Researcher: The target is a bacterial ABM domain-containing protein. The site spans helical residues at 67–71 and 79–84, the loop at 86–90, the strand at 92–94, and K14. The binder is an antibody Fv, numbered sequentially along each chain.

Target: MSQPIYVTAKFRIKTEKLSEANALMQNLITKTLQNEENCISYTYLKNNNVENEFTSFEIWKDADAEANHWTTSHIAEALKQLPEMLETEPEINKWNRI

Starting binder: VH: EVQLVQSGAEVKKPGASVKVSCKASGYFNFPADIYWVRQAPGQGLEWIGEIWPGNGETNFNEKFKSRATLTVDTSTSTAYLELSSLRSEDTAVYYCARMFLTSYWGQGTLVTVSS VL: DIQMTQSPSSLSASVGDRVTITCKASQNVGSKLAWFQQKPGKAPKGLIYSASSLESGVPSRFSGSGSGTDFTLTISSLQPEDFATYYCQQDYDDPMTFGQGTKVEIK

Backbone model:
């Protein structure tokens, strides 16, 4: 039986793009939860000590669900917009619960 | 450190095909499109196409669409360009690149097409 | 196709000079414009993405400006290692296209 896959994607947003990036992140939360039945949880968290730093916090049913996320149109659309907003490239880590 | 390492130089006859590989090595944990660009001797840069490793979706310059094939093997982190029906004007250095914020370019693969 | 026209095609300058290269797009490309440096026999190296954002590790003497159709790459104080050909590139619409290049020669 496969274990759920936990994912974080940490990144920083250009200060002048924070409002726009927040809208993009909210849209990704909505689209992912609506359209990906094997997504257990999907959200974005703000670093309380670094104003422009965020991480996704994602839980996927299995590795196949996580891989399928990257095939979606809402990710493709986000990737087109992100270069104008990002200060840093996202650092993605995948985890298993201990 | 991300590096794109391409296969070695090729010499082909007109009408043949060539397959150039582009292997990502090092820490490359954010997926982005892989682009293929060529440069004929003494000339500028020409986009051939791109592939999204997430689903293998491709997008081509119409000039190459009938002769070019782009693939990705995610298990080996390797992208491929295959160009068929080669002509002498296809003689060029072929580059792969990953472009998101920072661009990473392969070292180039010289393909020479001659009789 | 969106044509990218660079000016000048070539220039000669001295170490320490301020160098300006322009790139004009045949259609509005917003800020989807990048600048690359290429030395003979080497792969291109990215300098600027999104019109004005400096790539990591690129010296601060390089800067980009502009939006829409008119873009500029500036080298504030030319160094010996900056002798190269420079290309602009749009990624707003397919096909992605490059300018014809600007060769910078050091006097």
């Amino acid at each position: 039986m496969s274990q759920p896959i936990y994912v974080t994607a940490k990144f920083r947003i250009k200060t002048e793009k924070l409002s726009e990036a927040n809208a993009l992140m909210q849209n990704l939360i909505t689209k992912t939860l609506q359209n990906e039945e094997n997504c257990i949880s999907y959200t974005y968290l703000k670093n309380n000590n670094v104003e422009n730093e965020f991480t996704s916090f994602e839980i996927w049913k299995d590795a196949d669900a996580e891989a399928n996320h990257w095939t979606t149109s809402h990710i493709a659309e986000a990737l087109k917009q992100l270069p104008e907003m990002l200060e840093t490239e996202p650092e993605i880590n995948k985890w298993n619960r201990i | 450190e991300v590096q794109l390492v391409q296969s070695g130089a090729e010499v082909k006859k007109p009408g043949a095909s060539v397959k150039v590989s582009c292997k990502a090595s090092g820490y490359f944990n954010f997926p982005a499109d892989i682009y293929w660009v060529r440069q004929a001797p003494g000339q500028g840069l020409e986009w051939i196409g791109e592939i999204w490793p997430g689903n293998g979706e491709t997008n081509f310059n119409e000039k190459f669409k009938s002769r070019a094939t782009l693939t990705v093997d995610t298990s080996t982190s390797t992208a491929y360009l295959e160009l068929s029906s080669l002509r002498s004007e296809d003689t060029a250095v072929y580059y792969c690149a990953r472009m998101f914020l920072t661009s990473y370019w392969g070292q180039g693969t010289l393909v020479t097409v001659s009789s | 196709d969106i044509q990218m026209t660079q000016s000048p095609s070539s220039l000669s300058a001295s170490v320490g000079d301020r160098v300006t290269i322009t790139c004009k797009a045949s259609q509005n490309v917003g800020s989807k414009l990048a600048w690359f440096q290429q030395k003979p026999g080497k792969a291109p190296k990215g300098l600027i993405y999104s019109a004005s954002s400096l790539e990591s590790g690129v010296p601060s003497r390089f800067s980009g400006s502009g939006s829409g159709t008119d873009f500029t790459l500036t080298i504030s104080s030319l160094q010996p290692e900056d002798f190269a050909t420079y290309y602009c590139q749009q990624d707003y619409d397919d096909p992605m296209t490059f300018g014809q290049g600007t060769k910078v020669e050091i006097k």

Modeller: All the structures and binding effects here are computed, not measured, and could be mistaken. I label binder residues heavy or light; unlabelled ones are the target's. Each mutant is compared with the parent, the best design so far.

Researcher: Is heavy G54N/N55L, in CDR-H2, predicted to bind worse?

Modeller: Yes, worse. The new asparagine rests against T71, which glycine only grazed, and leucine keeps the contact of heavy N55 with T71. Heavy W52 loses its hold on W70, and heavy N29 its hydrogen bond to the I92 backbone. The pair may shift the loop, but this mutant can't separate their effects.

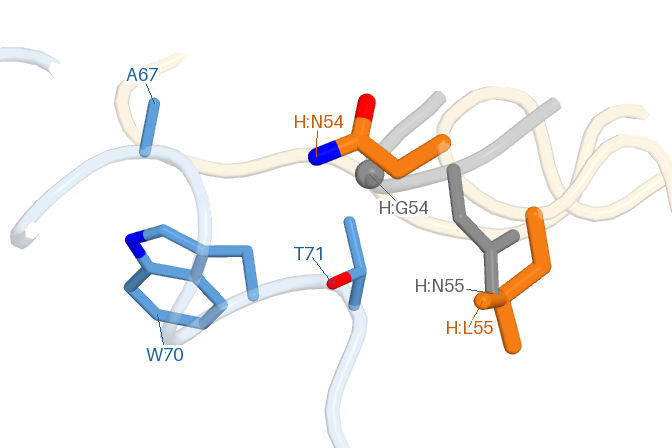
Heavy G54N/N55L near target A67, W70 and T71, with old side chains gray, new ones orange and target residues blue. In every panel, a dashed line is a polar contact in that particular model; the text counts only contacts that most of the models share.

Researcher: What would you expect from heavy L101V, in CDR-H3?

Modeller: Stronger binding, probably, so it becomes the parent. Valine keeps leucine's contacts with L86 and E89, including the backbone hydrogen bond to E89, while giving up P83 and T88. Heavy T102 now leans on E89, light Y49 bonds to the L86 backbone, and light S50 meets E84. A shorter nonpolar side chain may let both chains settle closer.

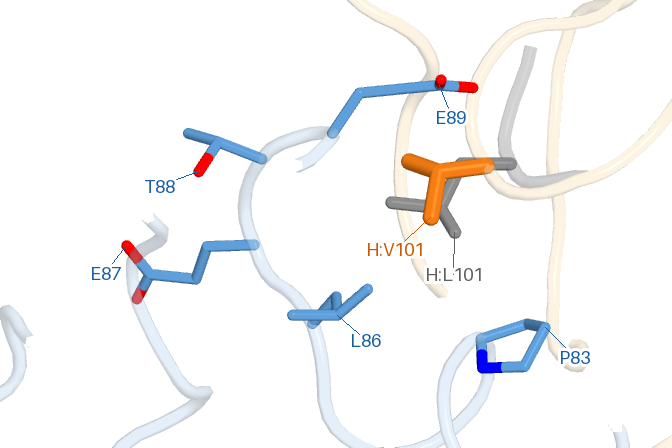
Heavy L101V beside target P83, L86, T88 and E89.

Researcher: Up, down or flat: what is predicted for heavy F30M, in CDR-H1?

Modeller: Flat, and the parent stays. Phenylalanine lies against W70, L79, P90 and I92, and methionine reaches all but L79. A flexible hydrophobic chain seems able to replace the ring here.

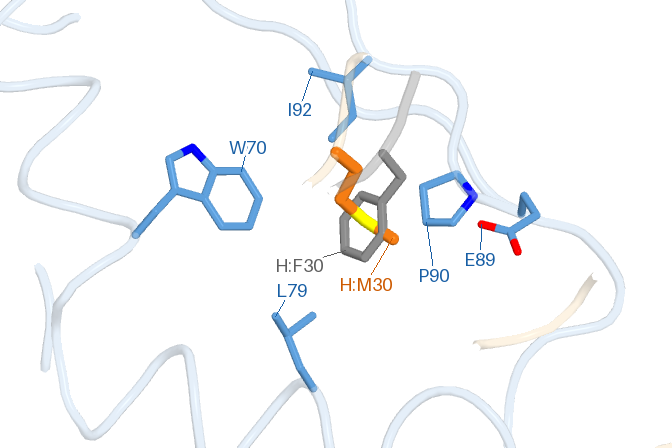
Heavy F30M among target W70, L79, P90 and I92.

Researcher: Is heavy N55L alone expected to bind worse?

Modeller: No, about equally, so it isn't kept. Either side chain touches T71. Heavy W52 trades its hydrogen bond to the W70 backbone for contacts with T71 and A76. This points toward heavy G54N, or the combination, as the earlier problem, though the parent has since changed.

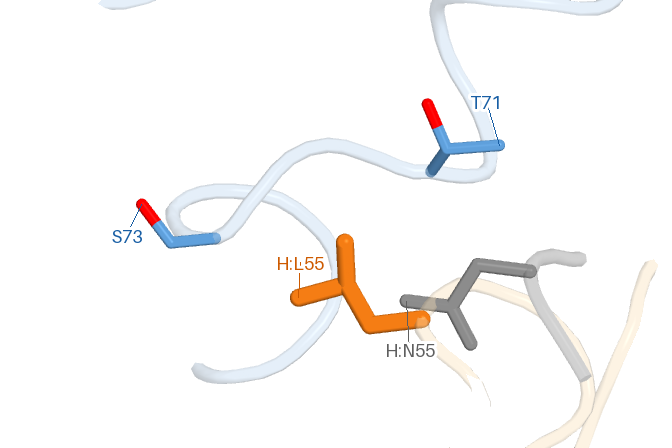
Heavy N55L near target T71 and S73.

Researcher: What should I expect from heavy V101K?

Modeller: Much weaker binding, likely. Valine sits against L86 and E89, but with lysine no reliable complex emerges. Although acidic residues are nearby, I suspect this spot is too tight and nonpolar for a long, charged chain.

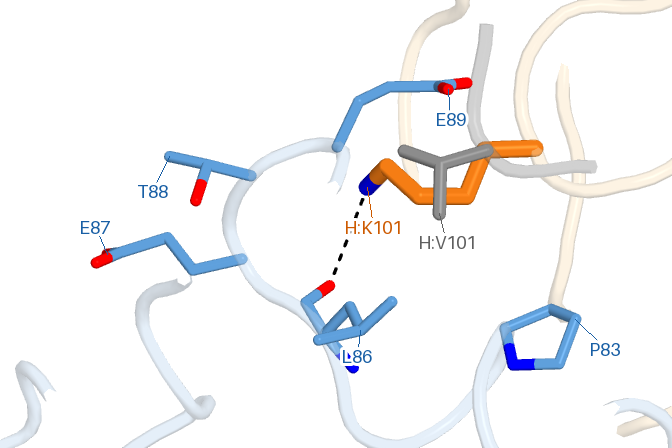
Heavy V101K by target P83, L86, E87 and E89.

Researcher: Which way does the prediction go for heavy W52H, in CDR-H2?

Modeller: Up, making it the new parent. Tryptophan touches W70 and L79 and hydrogen-bonds to the W70 backbone, whereas histidine only brushes W70, A76 and L79. Heavy V101 gains T88, and light S50 loses its contact with E84. These contacts don't explain the gain; perhaps the smaller ring is easier to accommodate.

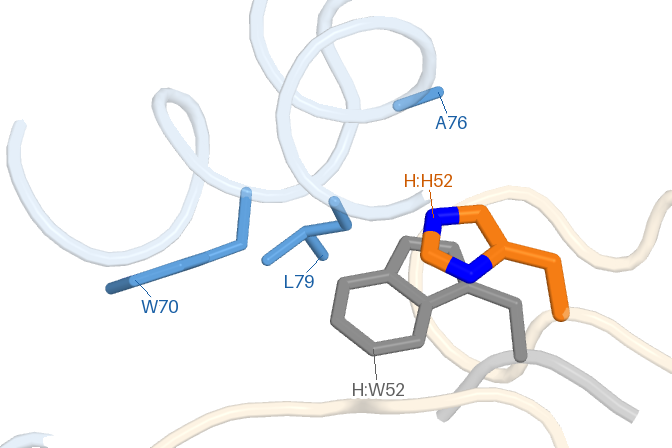
Heavy W52H facing target W70, A76 and L79.

Researcher: Is heavy F100G, in CDR-H3, predicted to bind worse?

Modeller: Yes, far worse. The ring nestles among L79, L82, P83, L86, E89 and P90, and with glycine the binder has no dependable placement. Removing it presumably empties a largely hydrophobic pocket and loosens the loop.

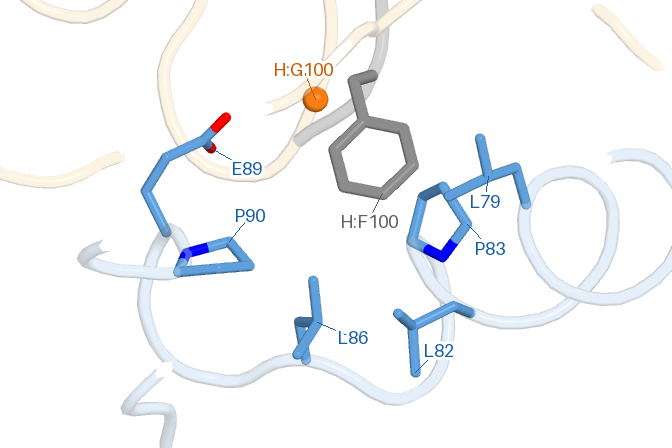
Heavy F100G amid target L79, L82, P83, L86, E89 and P90.

Researcher: What would you expect with heavy P31G, in CDR-H1?

Modeller: Weaker binding, likely. Proline rests on W70, while glycine only skims W70 and L79. Heavy N29 also loses its bond to the P90 backbone and its contact with I92. Proline's rigid ring may hold this loop in shape.

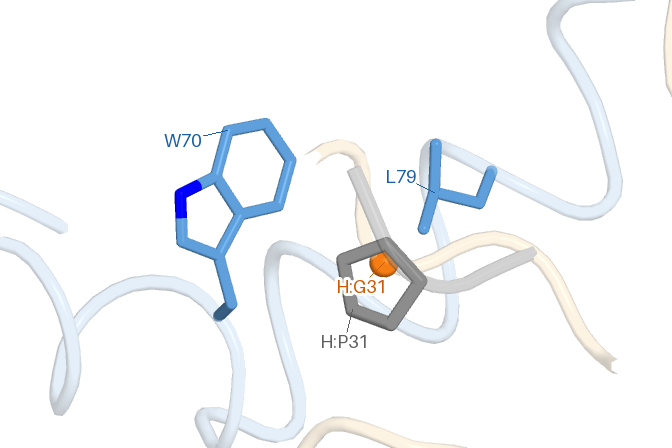
Heavy P31G next to target W70 and L79.

Researcher: Up, down or flat for heavy G54V?

Modeller: Down, in the prediction. Valine reaches A67 and T71, where glycine hardly meets the target. Heavy N29, heavy H52 and light S50 all gain hydrogen bonds to the target's backbone, while heavy V101 loses T88. The mostly added contacts don't account for the drop.

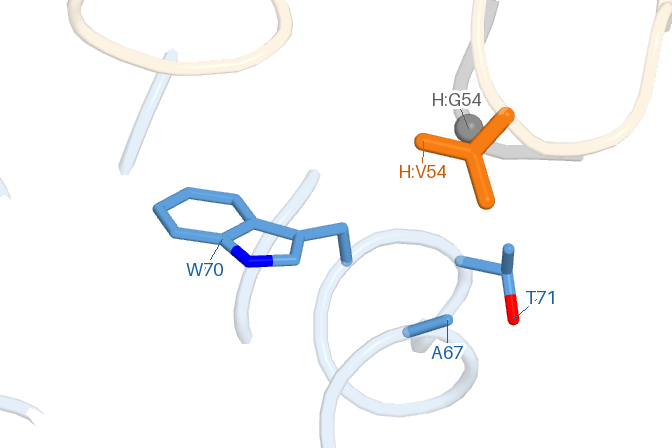
Heavy G54V near target A67, W70 and T71, with the old binder laid onto the new pose.

Researcher: Is heavy F100R expected to bind worse?

Modeller: Yes, far worse. With arginine in the ring's place between L79, P83 and L86, no trustworthy pose is found. Since glycine also fares badly, the pocket seems to need bulk that is nonpolar. Burying a charge there would be costly.

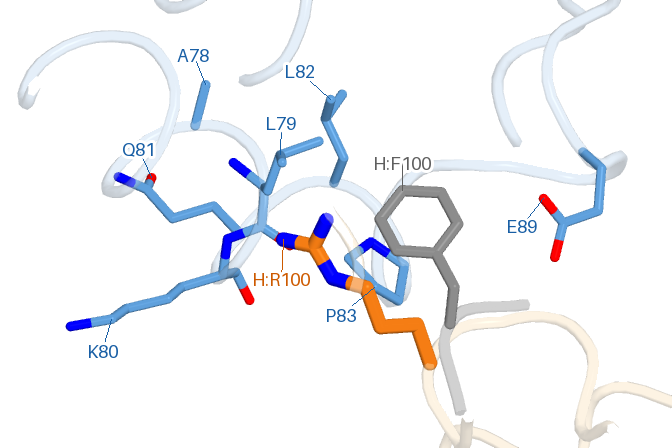
Heavy F100R laid onto the earlier design's pose, near target L79, L82, P83 and E89.

Researcher: What would you expect from heavy V101Q?

Modeller: Much weaker binding, probably. Glutamine hydrogen-bonds to the backbone of P83, L86 and E89, but loses valine's snug contact with L86 and E89. Light Y49 also loses its bond to L86. The new bonds may not repay the cost of stripping water from an amide, which fits the poor showing of lysine.

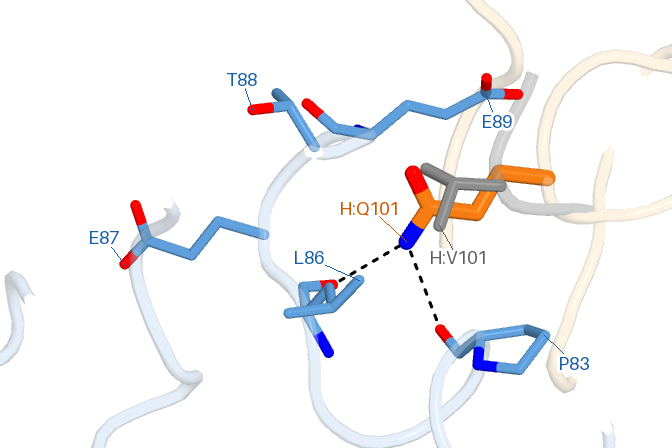
Heavy V101Q alongside target P83, L86, T88 and E89.

Researcher: Which direction is predicted for heavy F30E?

Modeller: Sharply down. Glutamate keeps only I92, losing W70, L79 and P90, and heavy N29 lets go of P90 and I92. Given that methionine is tolerated, the likely trouble is a charged group on a hydrophobic patch.

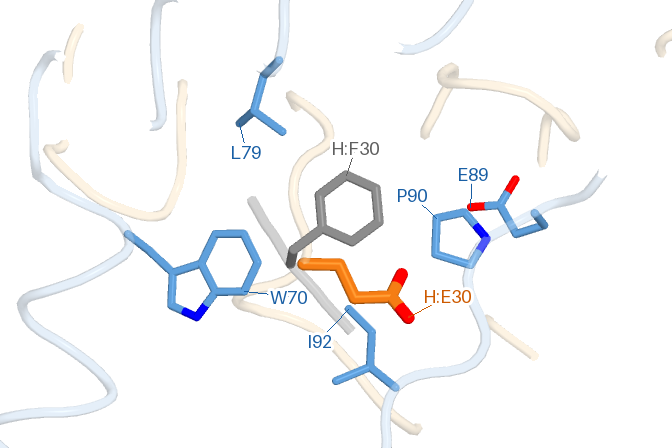
Heavy F30E by target W70, L79, P90 and I92.

Researcher: Is heavy A32L/G54V, spanning CDR-H1 and CDR-H2, predicted to bind worse?

Modeller: No, better, and both mutations pass into the parent. Leucine reaches L79, whereas alanine has no stable contact, and valine again meets A67 and T71. Heavy H52 bonds to the W70 backbone. Heavy N29 moves its backbone bond from P90 to I92 and touches K94, while heavy V101 loses T88 and its bond to E89.

Heavy G54V alone is unfavorable on the same parent, so adding heavy A32L makes the difference, plausibly by extending the hydrophobic cover over L79. Whether leucine needs the valine is unknown.

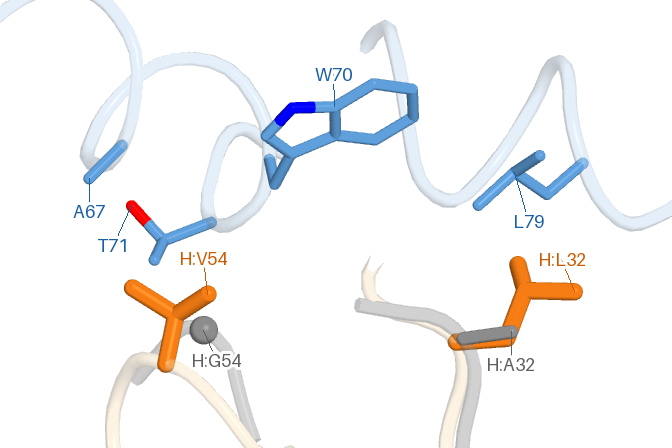
Heavy A32L/G54V near target A67, W70, T71 and L79, with the old binder laid onto the new pose.

Researcher: What should I expect from heavy R98A, in CDR-H3?

Modeller: Much weaker binding, likely. Arginine forms a salt bridge with E89, while alanine makes no lasting contact with the target. Heavy L32 also slips off L79. The charge pair may help position the neighboring loops.

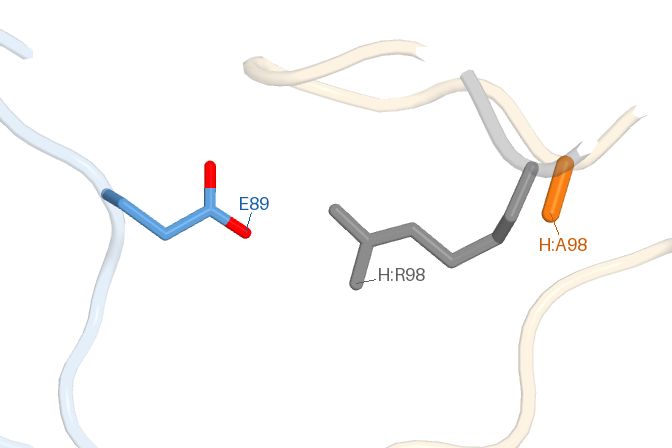
Heavy R98A opposite target E89.

Researcher: Up, down or flat for light S31I/S50G, in CDR-L1 and CDR-L2?

Modeller: Predicted down. Isoleucine still touches E84 but can't make the hydrogen bond of light S31. Glycine gives up the bonds from light S50 to the backbone of P83 and E84. Light K32 gains a salt bridge with E84, apparently too little compensation. This polar edge seems to suit hydroxyl groups, though I can't assign the loss to either mutation.

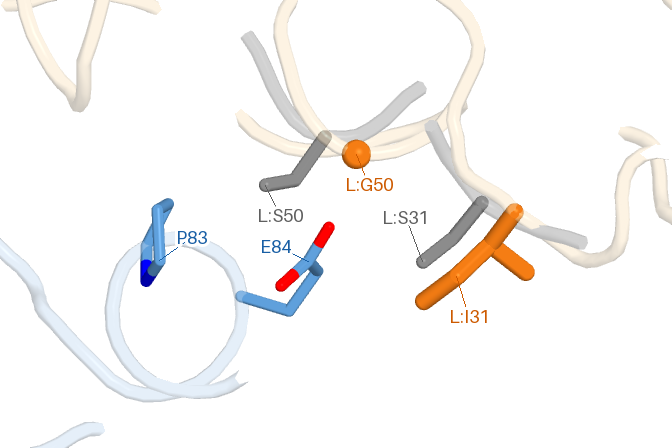
Light S31I/S50G beside target P83 and E84.

Researcher: Is heavy F30M/P31F expected to bind worse?

Modeller: Yes, worse. Phenylalanine keeps proline's contact with W70, but methionine now leaves the patch of W70, L79, P90 and I92 altogether. Heavy N29 loses I92 and K94, while heavy Y27 bonds to E66 and W70. The loop appears to rearrange. Heavy F30M alone is neutral on an earlier parent, so I suspect the proline replacement without being able to isolate it.

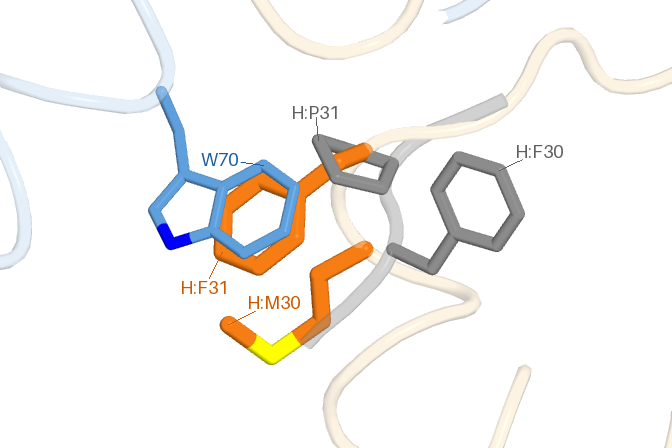
Heavy F30M/P31F near target W70, with the old binder laid onto the new pose.

Researcher: What would you expect from heavy P31V?

Modeller: Weaker binding, likely. Valine touches W70 as proline does, yet heavy N29 again comes away from I92 and K94, and heavy Y27 engages E66 and W70. Every mutant lacking this proline disturbs heavy N29, which suggests that its backbone constraint matters beyond simple contact.

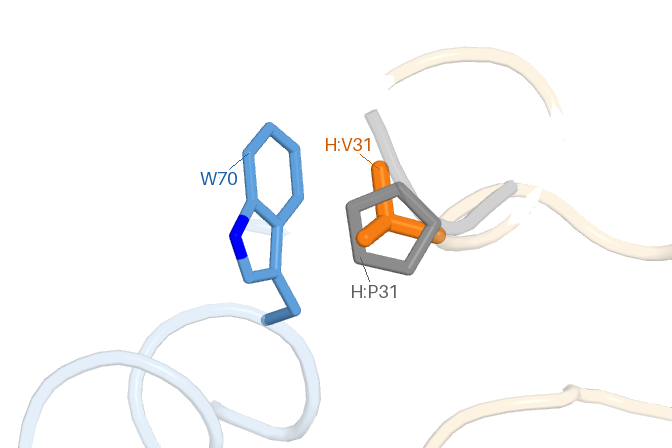
Heavy P31V against target W70.

Researcher: Which way is heavy R98M predicted to go?

Modeller: Far down. Methionine retains much of arginine's length but loses the salt bridge to E89 and finds no stable partner. Heavy Y104 picks up a hydrogen bond to E89, while heavy F30 and heavy L32 both leave L79. Taken with alanine, this suggests that the position needs arginine's charged tip.

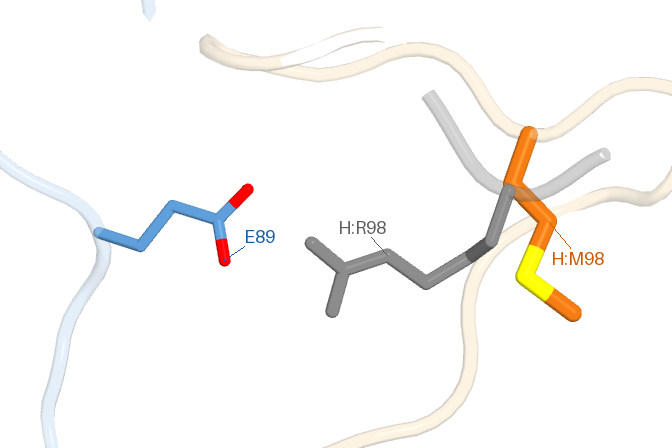
Heavy R98M facing target E89.

Researcher: Which design comes out best overall?

Modeller: The one carrying heavy A32L/W52H/G54V/L101V, with the light chain unchanged. Its interface is modelled with confidence, and it is predicted to bind far better than the start.

Final binder: VH: EVQLVQSGAEVKKPGASVKVSCKASGYFNFPLDIYWVRQAPGQGLEWIGEIHPVNGETNFNEKFKSRATLTVDTSTSTAYLELSSLRSEDTAVYYCARMFVTSYWGQGTLVTVSS VL: DIQMTQSPSSLSASVGDRVTITCKASQNVGSKLAWFQQKPGKAPKGLIYSASSLESGVPSRFSGSGSGTDFTLTISSLQPEDFATYYCQQDYDDPMTFGQGTKVEIK

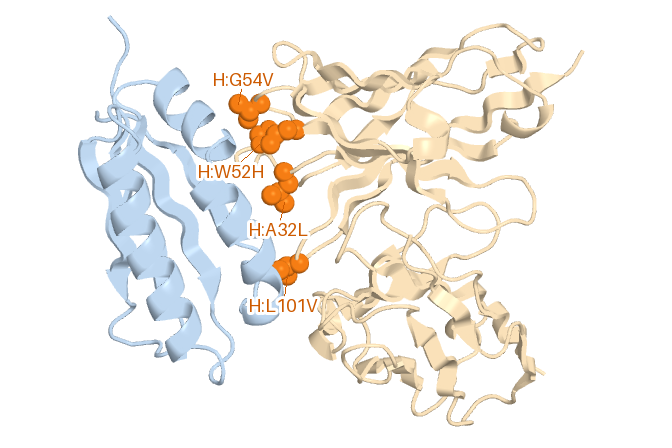
The whole final complex, with the target pale blue, the binder pale orange and the side chains that differ from the start as orange spheres.

Researcher: So what does this target want from a binder?

Modeller: The predictions favor hydrophobic cover over the surface from W70 to I92, together with a charged partner for E89. In CDR-H3, that means arginine at heavy 98, phenylalanine at heavy 100 among L79, P83, L86 and P90, and compact, nonpolar valine at heavy 101.

In CDR-H1, they favor a large hydrophobic residue at heavy 30 and proline at heavy 31, which seems to keep heavy N29 against the strand. Leucine at heavy 32 reaches L79. In CDR-H2, histidine is preferred to tryptophan at heavy 52, heavy 55 tolerates leucine, and valine at heavy 54 is supported only alongside heavy L32. The serines at light 31 and 50 supply hydrogen bonds around E84.

They disfavor charge at heavy 30, 100 or 101, a long polar chain at heavy 101, removing the ring at heavy 100, and replacing heavy P31, heavy R98 or those light serines together. Extra contacts alone don't ensure better predicted binding, so judge each mutation by its chemistry and by what its neighbors lose.